# A nanobody against a CtsR family regulator

The surface this nanobody covers lies near the N-terminus of its target, a CtsR family transcriptional regulator from Eubacteriales. It spans two helical stretches and the loop and strand between them, and mixes hydrophobic side chains with several glutamates.

Target sequence: MRSSDIITAFIMEMLESEGGELELKRNELAQHFNVVPSQINYVISSRFTPEMGYLIESKRGGGGYIRIRRVSRTPAAGIMHIINNIGDSLNSFDSQALLKSMEDNGYITDKTRNLMLAAASDTAYSSIPPSLRDKLRASVVKNMLLSLVVK

Starting nanobody: QVQLQESGGGLVQAGGSLRLSCAASGSISSIKAMGWYRQAPGKEREFVAGIFSDGRTNYADSVKGRFTISRDNAKNTVYLQMNSLKPEDTAVYYCAVSRLSAFPGGLRHRPFWDYWGQGTQVTVSS

In silico complex, binder last:
């Protein structure tokens, strides 16, 4: 909801201003946003994934830092990286998180994300046995994303 | 909670100098950065200068070489020495502080700053 989105937007804005790399002190961010440190960890792990082109380094204990670096890629190379990291199975929750992250990172518009979500939904697969849906979803999502690159 | 009190504003002739001060009180142990923004009539508030507790500084291009930011950690006070003042420097100057230490370029972005002063008027006559 609002806290996670505000924190995400802040980190993305600061990454841009720092040339694609920054170091965060977990407790300072938590104080800044008036949230618990576990909320910061949640945002980092859910929104700044290696699949979306982020390299995360963290130190537990004393230092309490998180280093985030955005790997520079052309849009096409970024989409291909994402496609290659989709396995043979993709559940509904992970597909929603993936497509939201792609929108947040500027690979697709909100309109395109909503269309892709509909095509990857359990509702769209209601006539497919539940045990087969995740495999189908992975194939459909990969092909939709591939059409953004090669066409 | 942090309270900020600016002082040192006023009227000065072009080419003159002023020194602004901003003292922080309250829950000050977590302050990692202090800085100055300004807002001219009819314009958006803009970054002027910022300084981290470790001494690293950043300046807006329009004031570089003329303004110097410094801080007294013992008094939790930040200063802005403004030399060679121009009429376009006329603005309300706001002190700000942040609990973030890791973002040098972040000083230029308003969401970086946690607490703001009420501002002090600087007027530079020609």
């Amino acid at each position: 909801m609002r806290s996670s989105d505000i924190i995400t937007a802040f980190i993305m804005e600061m990454l841009e201003s720092e040339g694609g790399e920054l170091e965060l002190k977990r407790n300072e961010l938590a104080q800044h946003f008036n949230v618990v440190p576990s909320q910061i960890n949640y945002v980092i792990s859910s929104r700044f994934t290696p699949e979306m082109g982020y390299l995360i380094e963290s130190k537990r204990g004393g230092g309490g830092y998180i280093r985030i670096r955005r790997v520079s890629r052309t849009p096409a190379a970024g989409i291909m990286h994402i496609i290659n990291n989709i396995g043979d199975s993709l559940n509904s929750f992970d597909s929603q998180a993936l497509l939201k992250s792609m929108e947040d990172n500027g690979y697709i518009t909100d309109k395109t994300r909503n269309l892709m979500l509909a095509a990857a939904s359990d509702t769209a697969y209601s006539s497919i046995p539940p045990s087969l849906r995740d495999k189908l979803r992975a194939s459909v999502v990969k092909n939709m994303l591939l059409s953004l690159v090669v066409k | 909670q942090v309270q900020l009190q600016e002082s040192g504003g006023g009227l000065v002739q072009a080419g003159g100098s002023l020194r602004l001060s901003c003292a922080a009180s309250g829950s000050i142990s977590s302050i990692k950065a202090m800085g100055w923004y300004r807002q001219a009539p009819g314009k958006e508030r803009e970054f002027v200068a910022g300084i981290f507790s470790d001494g690293r500084t950043n300046y807006a291009d329009s004031v570089k070489g003329r303004f110097t930011i410094s801080r007294d950690n013992a008094k939790n006070t930040v200063y802005l020495q403004m030399n060679s003042l121009k009429p376009e420097d006329t603005a309300v100057y706001y002190c700000a502080v942040s609990r973030l230490s890791a973002f040098p370029g972040g000083l230029r972005h308003r969401p970086f700053w946690d607490y703001w002063g009420q501002g002090t008027q600087v007027t530079v006559s020609s």

Residues are numbered sequentially along each chain, with no antibody numbering scheme. All structures and binding effects here are computed estimates that await experimental confirmation.

The starting nanobody works mostly through CDR3. Its Leu100 rests against the target's Phe10, Glu28, Leu29 and His32, while Lys32 of CDR1 forms a salt bridge with the target's Glu28. Each design below makes one substitution in the parent, meaning the best nanobody so far.

## Phe103 to Gly

By the model's reckoning, the Phe103 to Gly variant binds about as well as the parent. The binder's phenylalanine lies on a hydrophobic patch formed by the target's Phe10, Met14, Leu22 and Leu24. Glycine gives that up, but its backbone hydrogen-bonds to the target's Glu18. The binder's His109 and Phe112 also pick up packing on Phe10 and Met14 respectively, which may offset the missing ring. The parent stays.

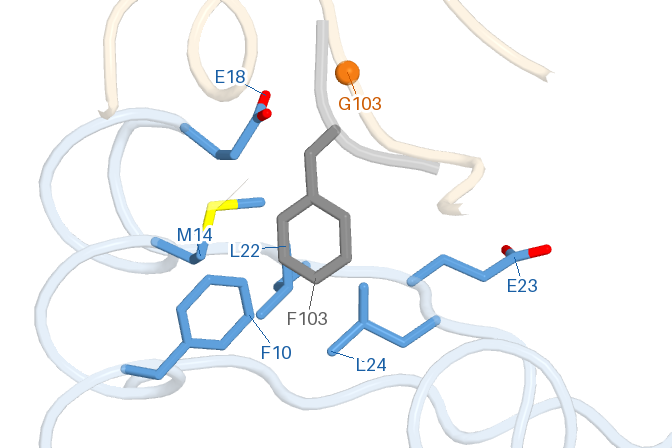
Phe103 to Gly beside the target's Phe10, Met14, Glu18, Leu22 and Leu24, with the old side chain in gray, the new residue in orange and the target in blue. Here and below, any dashes link polar atoms that lie close in one sampled model; the discussion ignores those that don't recur across predictions.

## Ser101 to Leu

Predicted affinity after Ser101 to Leu stands below that of the parent. The binder's serine hydrogen-bonds to the target's Glu28 through both backbone and hydroxyl. The variant cannot be placed with confidence, so its contacts are unknown, but leucine is bulkier and has no hydroxyl to offer a carboxylate. Serine is kept.

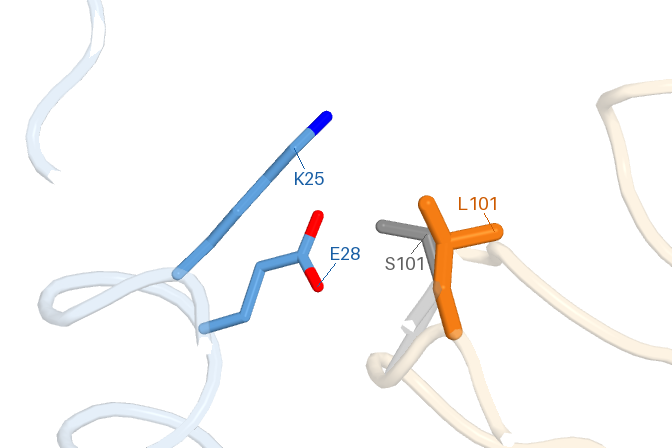
Ser101 to Leu, laid onto the parent's pose, with the target's Lys25 and Glu28.

## Pro111 to Phe

Were the binder to take on Pro111 to Phe, the expected result would be a loss of binding. Proline sits against the target's Phe10, and its backbone hydrogen-bonds to the target's His32. No reliable pose emerges for the variant. A large aromatic ring may fit poorly where the compact one sits, and proline stays.

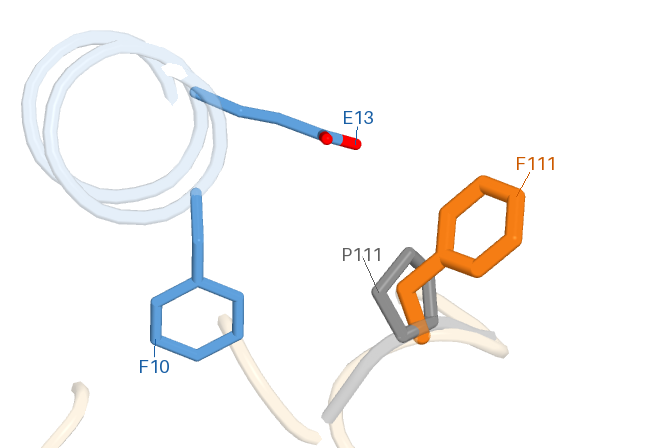
Pro111 to Phe, overlaid on the parent's pose, near the target's Phe10 and Glu13.

## Arg99 to Glu

Modelled binding to the target after Arg99 to Glu is reduced. The binder's arginine lies along the target's Gln31 and hydrogen-bonds to its backbone. The variant's placement is uncertain, but glutamate cannot donate that bond and brings negative charge toward an already acidic surface. Either could account for the loss, and arginine remains.

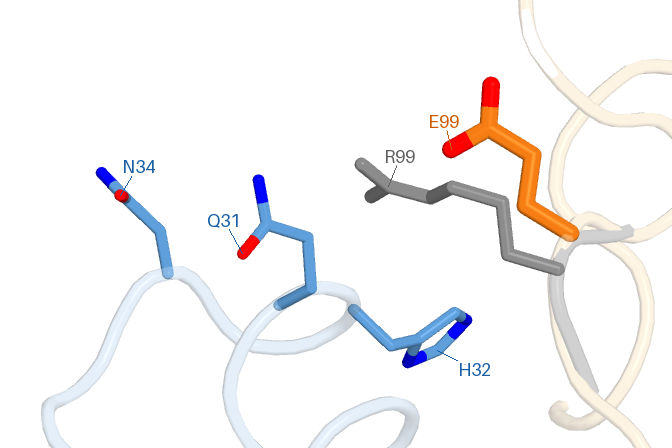
Arg99 to Glu with the target's Gln31, His32 and Asn34.

## Gly106 to Asn

Binding after Gly106 to Asn is predicted to be weaker. The binder's glycine makes a backbone hydrogen bond to the target's Glu18, and the variant has no trustworthy pose to compare. Glycine allows close approaches and backbone angles that other residues resist, so a side chain may disturb this part of the loop. The parent is unchanged.

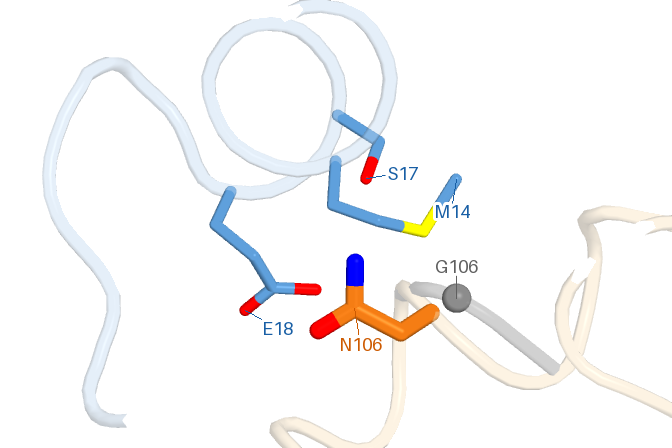
Gly106 to Asn, superimposed on the parent's pose, with the target's Met14, Ser17 and Glu18.

## Phe103 to Ser

Of the parent and the Phe103 to Ser variant, the better predicted binder is the parent. Serine removes the ring from the target's hydrophobic patch, and the resulting complex is poorly defined. Lost bulk cannot be the whole explanation, since glycine is tolerated. Serine may lack the flexibility that lets the loop compensate, or its hydroxyl may sit badly among nonpolar groups. Phenylalanine stays.

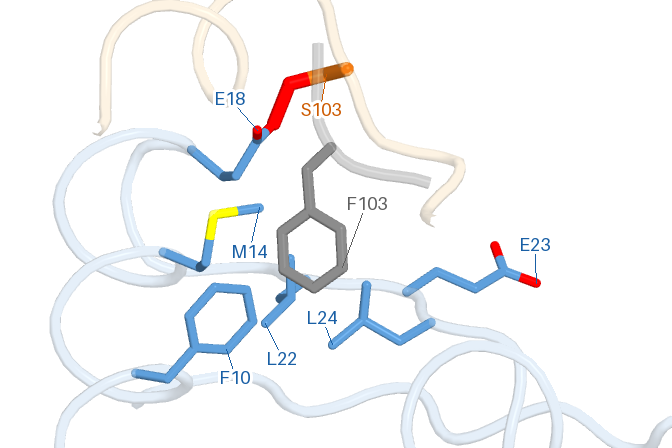
Phe103 to Ser beside the target's Phe10, Met14, Leu22 and Leu24.

## Asp114 to Thr

The model rates the Asp114 to Thr variant about level with the parent. The binder's aspartate packs against the target's His32 and hydrogen-bonds to it, whereas threonine only grazes it. The binder's Arg99 also loses its hold on the target's Gln31. The contacts do not explain why these losses cost so little. With no gain, the substitution is set aside.

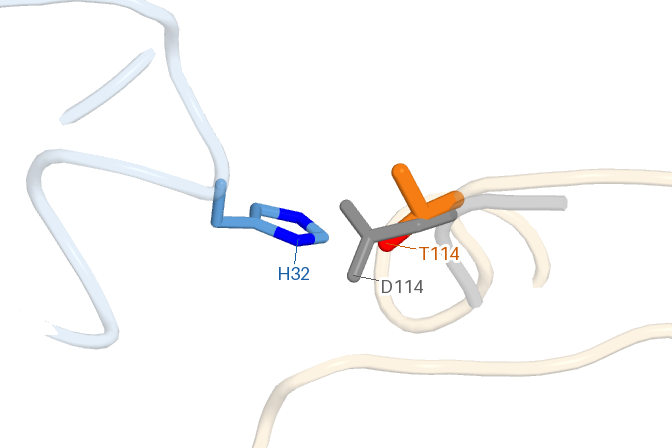
Asp114 to Thr next to the target's His32.

## Ala102 to Asn

Computed affinity after Ala102 to Asn stands above that of the parent. The binder's alanine makes only glancing contact with the target's Glu23 and Glu28. Asparagine reaches the backbone of Glu23, in the target's strand, and hydrogen-bonds to it. The gain plausibly comes from giving a nearly idle position a polar partner at no cost to other contacts. This design becomes the parent.

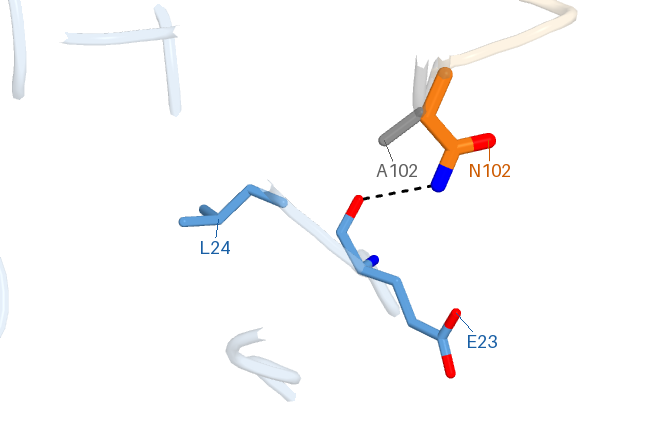
Ala102 to Asn alongside the target's Glu23 and Leu24.

## Asp114 to Ser

Taking on Asp114 to Ser is expected to cost the binder affinity. Serine keeps a hydrogen bond to the target's His32 but no longer packs against it, and the binder's Arg99 loses its bond to the target's Gln31 backbone. Threonine gives up more and holds level, albeit in the earlier parent, so these contacts do not account for the difference. Aspartate is retained.

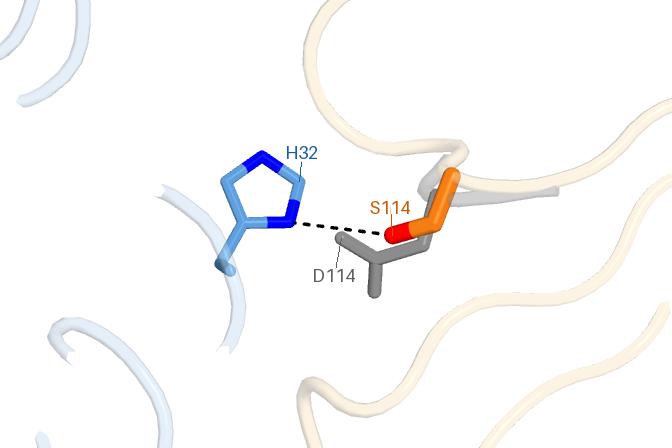
Asp114 to Ser next to the target's His32.

## Phe103 to His

Predicted binding to the target after Phe103 to His is greatly reduced. In this parent, the binder's phenylalanine touches the target's Glu18 as well as the hydrophobic patch. Histidine keeps a ring but makes it polar, and the variant finds no dependable pose. Together with serine and glycine, this suggests that the patch tolerates a missing side chain better than a polar one. Phenylalanine remains.

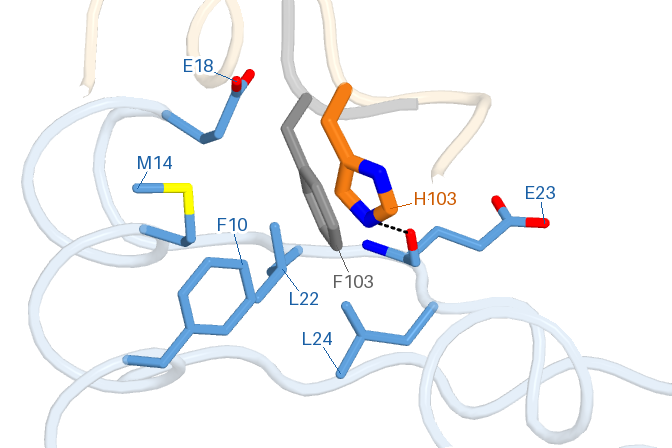
Phe103 to His among the target's Phe10, Met14, Glu18, Leu22 and Leu24.

## His109 to Arg

Binding after His109 to Arg is modelled as stronger. The binder's histidine hydrogen-bonds to the target's Glu13 and lies against Glu13, Met14 and Ser17. Arginine preserves that packing and forms salt bridges with Glu13 and Glu16, so a long cationic side chain appears to suit this acidic helix.

Elsewhere, the binder's Gly106 gains a backbone hydrogen bond to the target's Ser17 and Pro111 settles against Glu13, while Asp114 stops packing on His32. The new parent carries Asn102 and Arg109.

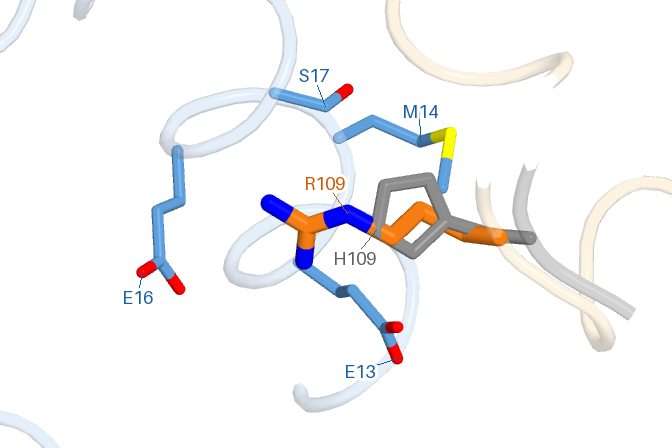
His109 to Arg with the target's Glu13, Met14, Glu16 and Ser17.

## Pro111 to Asp

Between the parent and the Pro111 to Asp variant, the prediction favors the parent. Aspartate keeps proline's contact with the target's Phe10 and the backbone bond to His32, but packing on Glu13 gives way to a close approach of like charges. That repulsion may unsettle the loop: the binder's Phe103 leaves Phe10, and Gly106 and Arg109 lose their contacts with the target's Ser17. Proline is kept.

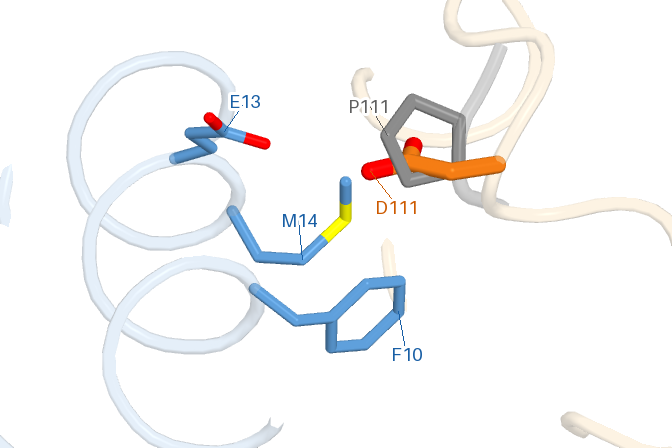
Pro111 to Asp near the target's Phe10, Glu13 and Met14.

## Gly105 to Arg

By the model's estimate, the Gly105 to Arg variant is a stronger binder than the parent. Glycine offers only a backbone hydrogen bond to the target's Glu18. Arginine keeps it, lies along Glu18 and hydrogen-bonds to the backbone of Ser17 and Glu18. These residues end a helix, where exposed carbonyls generally welcome a positively charged donor.

The binder's Pro104 also comes to rest on Glu18. The additions seem to outweigh the Ser17 contacts that Gly106 and Arg109 give up. Arg105 joins Asn102 and Arg109 in the parent.

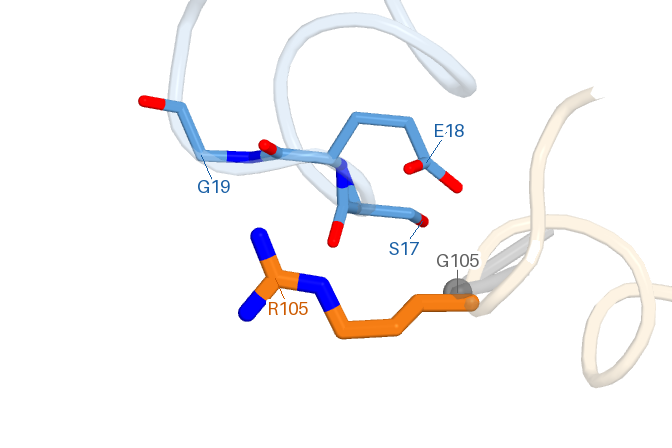
Gly105 to Arg beside the target's Ser17, Glu18 and Gly19.

## Gly106 to Tyr

Expected affinity after Gly106 to Tyr falls far below that of the parent. Tyrosine keeps the backbone bond to the target's Glu18, spreads over Phe10, Glu13, Met14 and Ser17, and hydrogen-bonds to Glu13. The binder's Arg105 gains packing on Ser17, but Phe103, Pro104 and Arg109 lose theirs on Phe10, Glu18 and Glu13 respectively. The ring seems to crowd its neighbors, and asparagine's result also argues against a side chain here. Glycine stays.

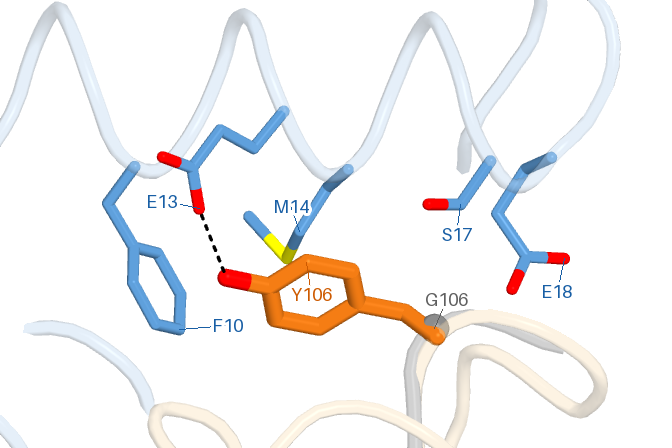
Gly106 to Tyr with the target's Phe10, Glu13, Met14, Ser17 and Glu18.

## Pro111 to Asp with Arg105 present

Were this parent to take on Pro111 to Asp, predicted binding would be about unchanged. Aspartate again keeps the contacts with the target's Phe10 and His32 and loses the packing on Glu13, but now without the close approach of like charges, which may explain the milder outcome. The binder's Phe103 comes away from Phe10 and Leu22, while Phe112 gains contact with Met14. The substitution is not carried forward.

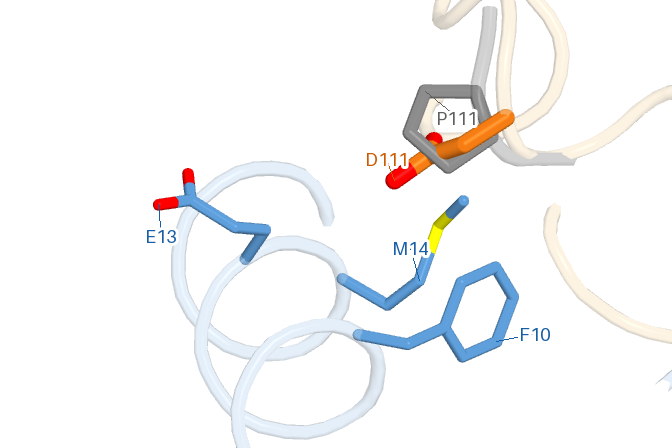
Pro111 to Asp in the Arg105 parent, with the target's Phe10, Glu13 and Met14.

## Ser101 to Arg

Computed binding to the target after Ser101 to Arg is sharply reduced. Arginine packs against the target's Glu28 and forms a salt bridge with it, in place of serine's hydrogen bonds. However, the binder's Lys32 loses its own salt bridge to Glu28, Asn102 loses its bond to Glu23, and Phe103 leaves Glu18. The long side chain apparently displaces more than it adds, and serine is retained.

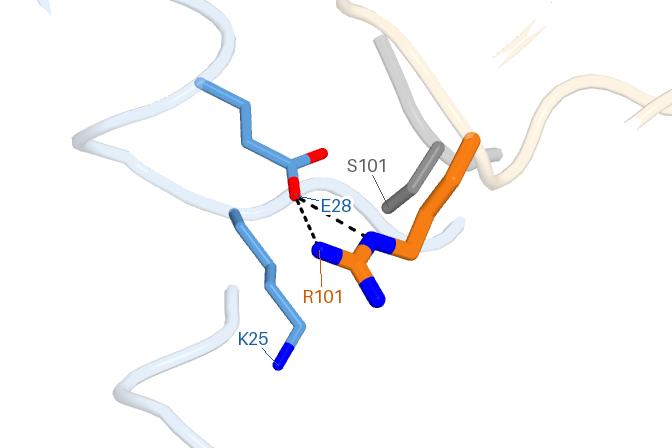
Ser101 to Arg with the target's Lys25 and Glu28.

## Ser101 to Tyr

Binding after Ser101 to Tyr is predicted to be far weaker. Tyrosine has a hydroxyl, as serine does, but carries it too far from the backbone to be a likely stand-in at the target's Glu28. The variant's position on the target is unresolved. With leucine and arginine also losing ground, limited room is the simplest inference. The parent stands.

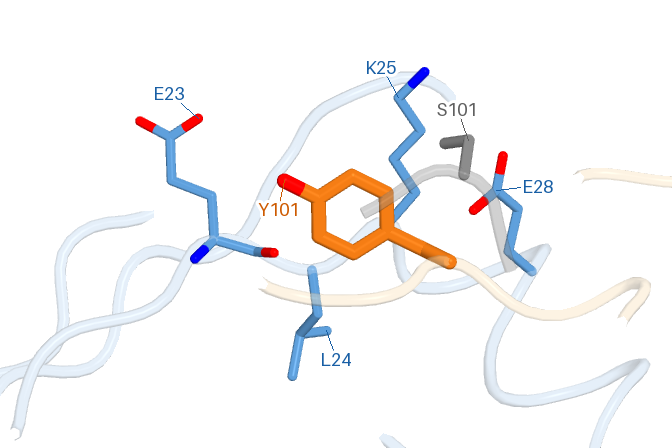
Ser101 to Tyr, laid onto the parent's pose, with the target's Glu23, Leu24, Lys25 and Glu28.

## The resulting nanobody

The best design combines Ala102 to Asn, His109 to Arg and Gly105 to Arg. It is predicted to bind far better than the starting nanobody, though confidence in its modelled interface is moderate. Its Arg109 retains the salt bridge to the target's Glu13, but not the one to Glu16.

Final sequence: QVQLQESGGGLVQAGGSLRLSCAASGSISSIKAMGWYRQAPGKEREFVAGIFSDGRTNYADSVKGRFTISRDNAKNTVYLQMNSLKPEDTAVYYCAVSRLSNFPRGLRRRPFWDYWGQGTQVTVSS

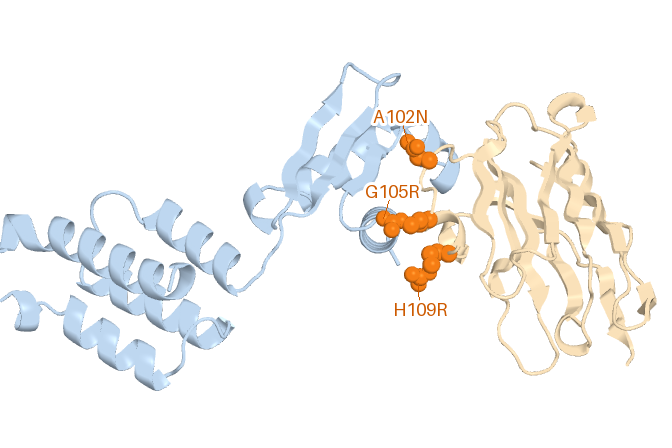
The final complex, with the target in pale blue, the binder in pale orange and the side chains that differ from the start as orange spheres.

## What this target wants from a binder

The predictions favor a hydrophobic center surrounded by hydrogen-bond donors and well-placed positive charge. The binder's Leu100, Phe103 and Pro111 cover the nonpolar surface around the target's Phe10, although Leu100 is untested. Around them, the favored residues are arginine at 109 for the target's Glu13, arginine at 105 for the helix end at Ser17 and Glu18, and asparagine at 102 for the Glu23 backbone. Arg99 is worth keeping against the target's Gln31, and no tested replacement improves on Asp114 at the target's His32.

Small residues matter too. The predictions favor glycine at binder position 106 and serine at 101, where it shares the target's Glu28 with the binder's Lys32. They disfavor larger side chains at either position, even ones that make new contacts, as well as polar side chains at 103, phenylalanine at 111 and glutamate at 99. Aspartate at 111 is neutral at best, and is best avoided where it would sit close to the target's Glu13.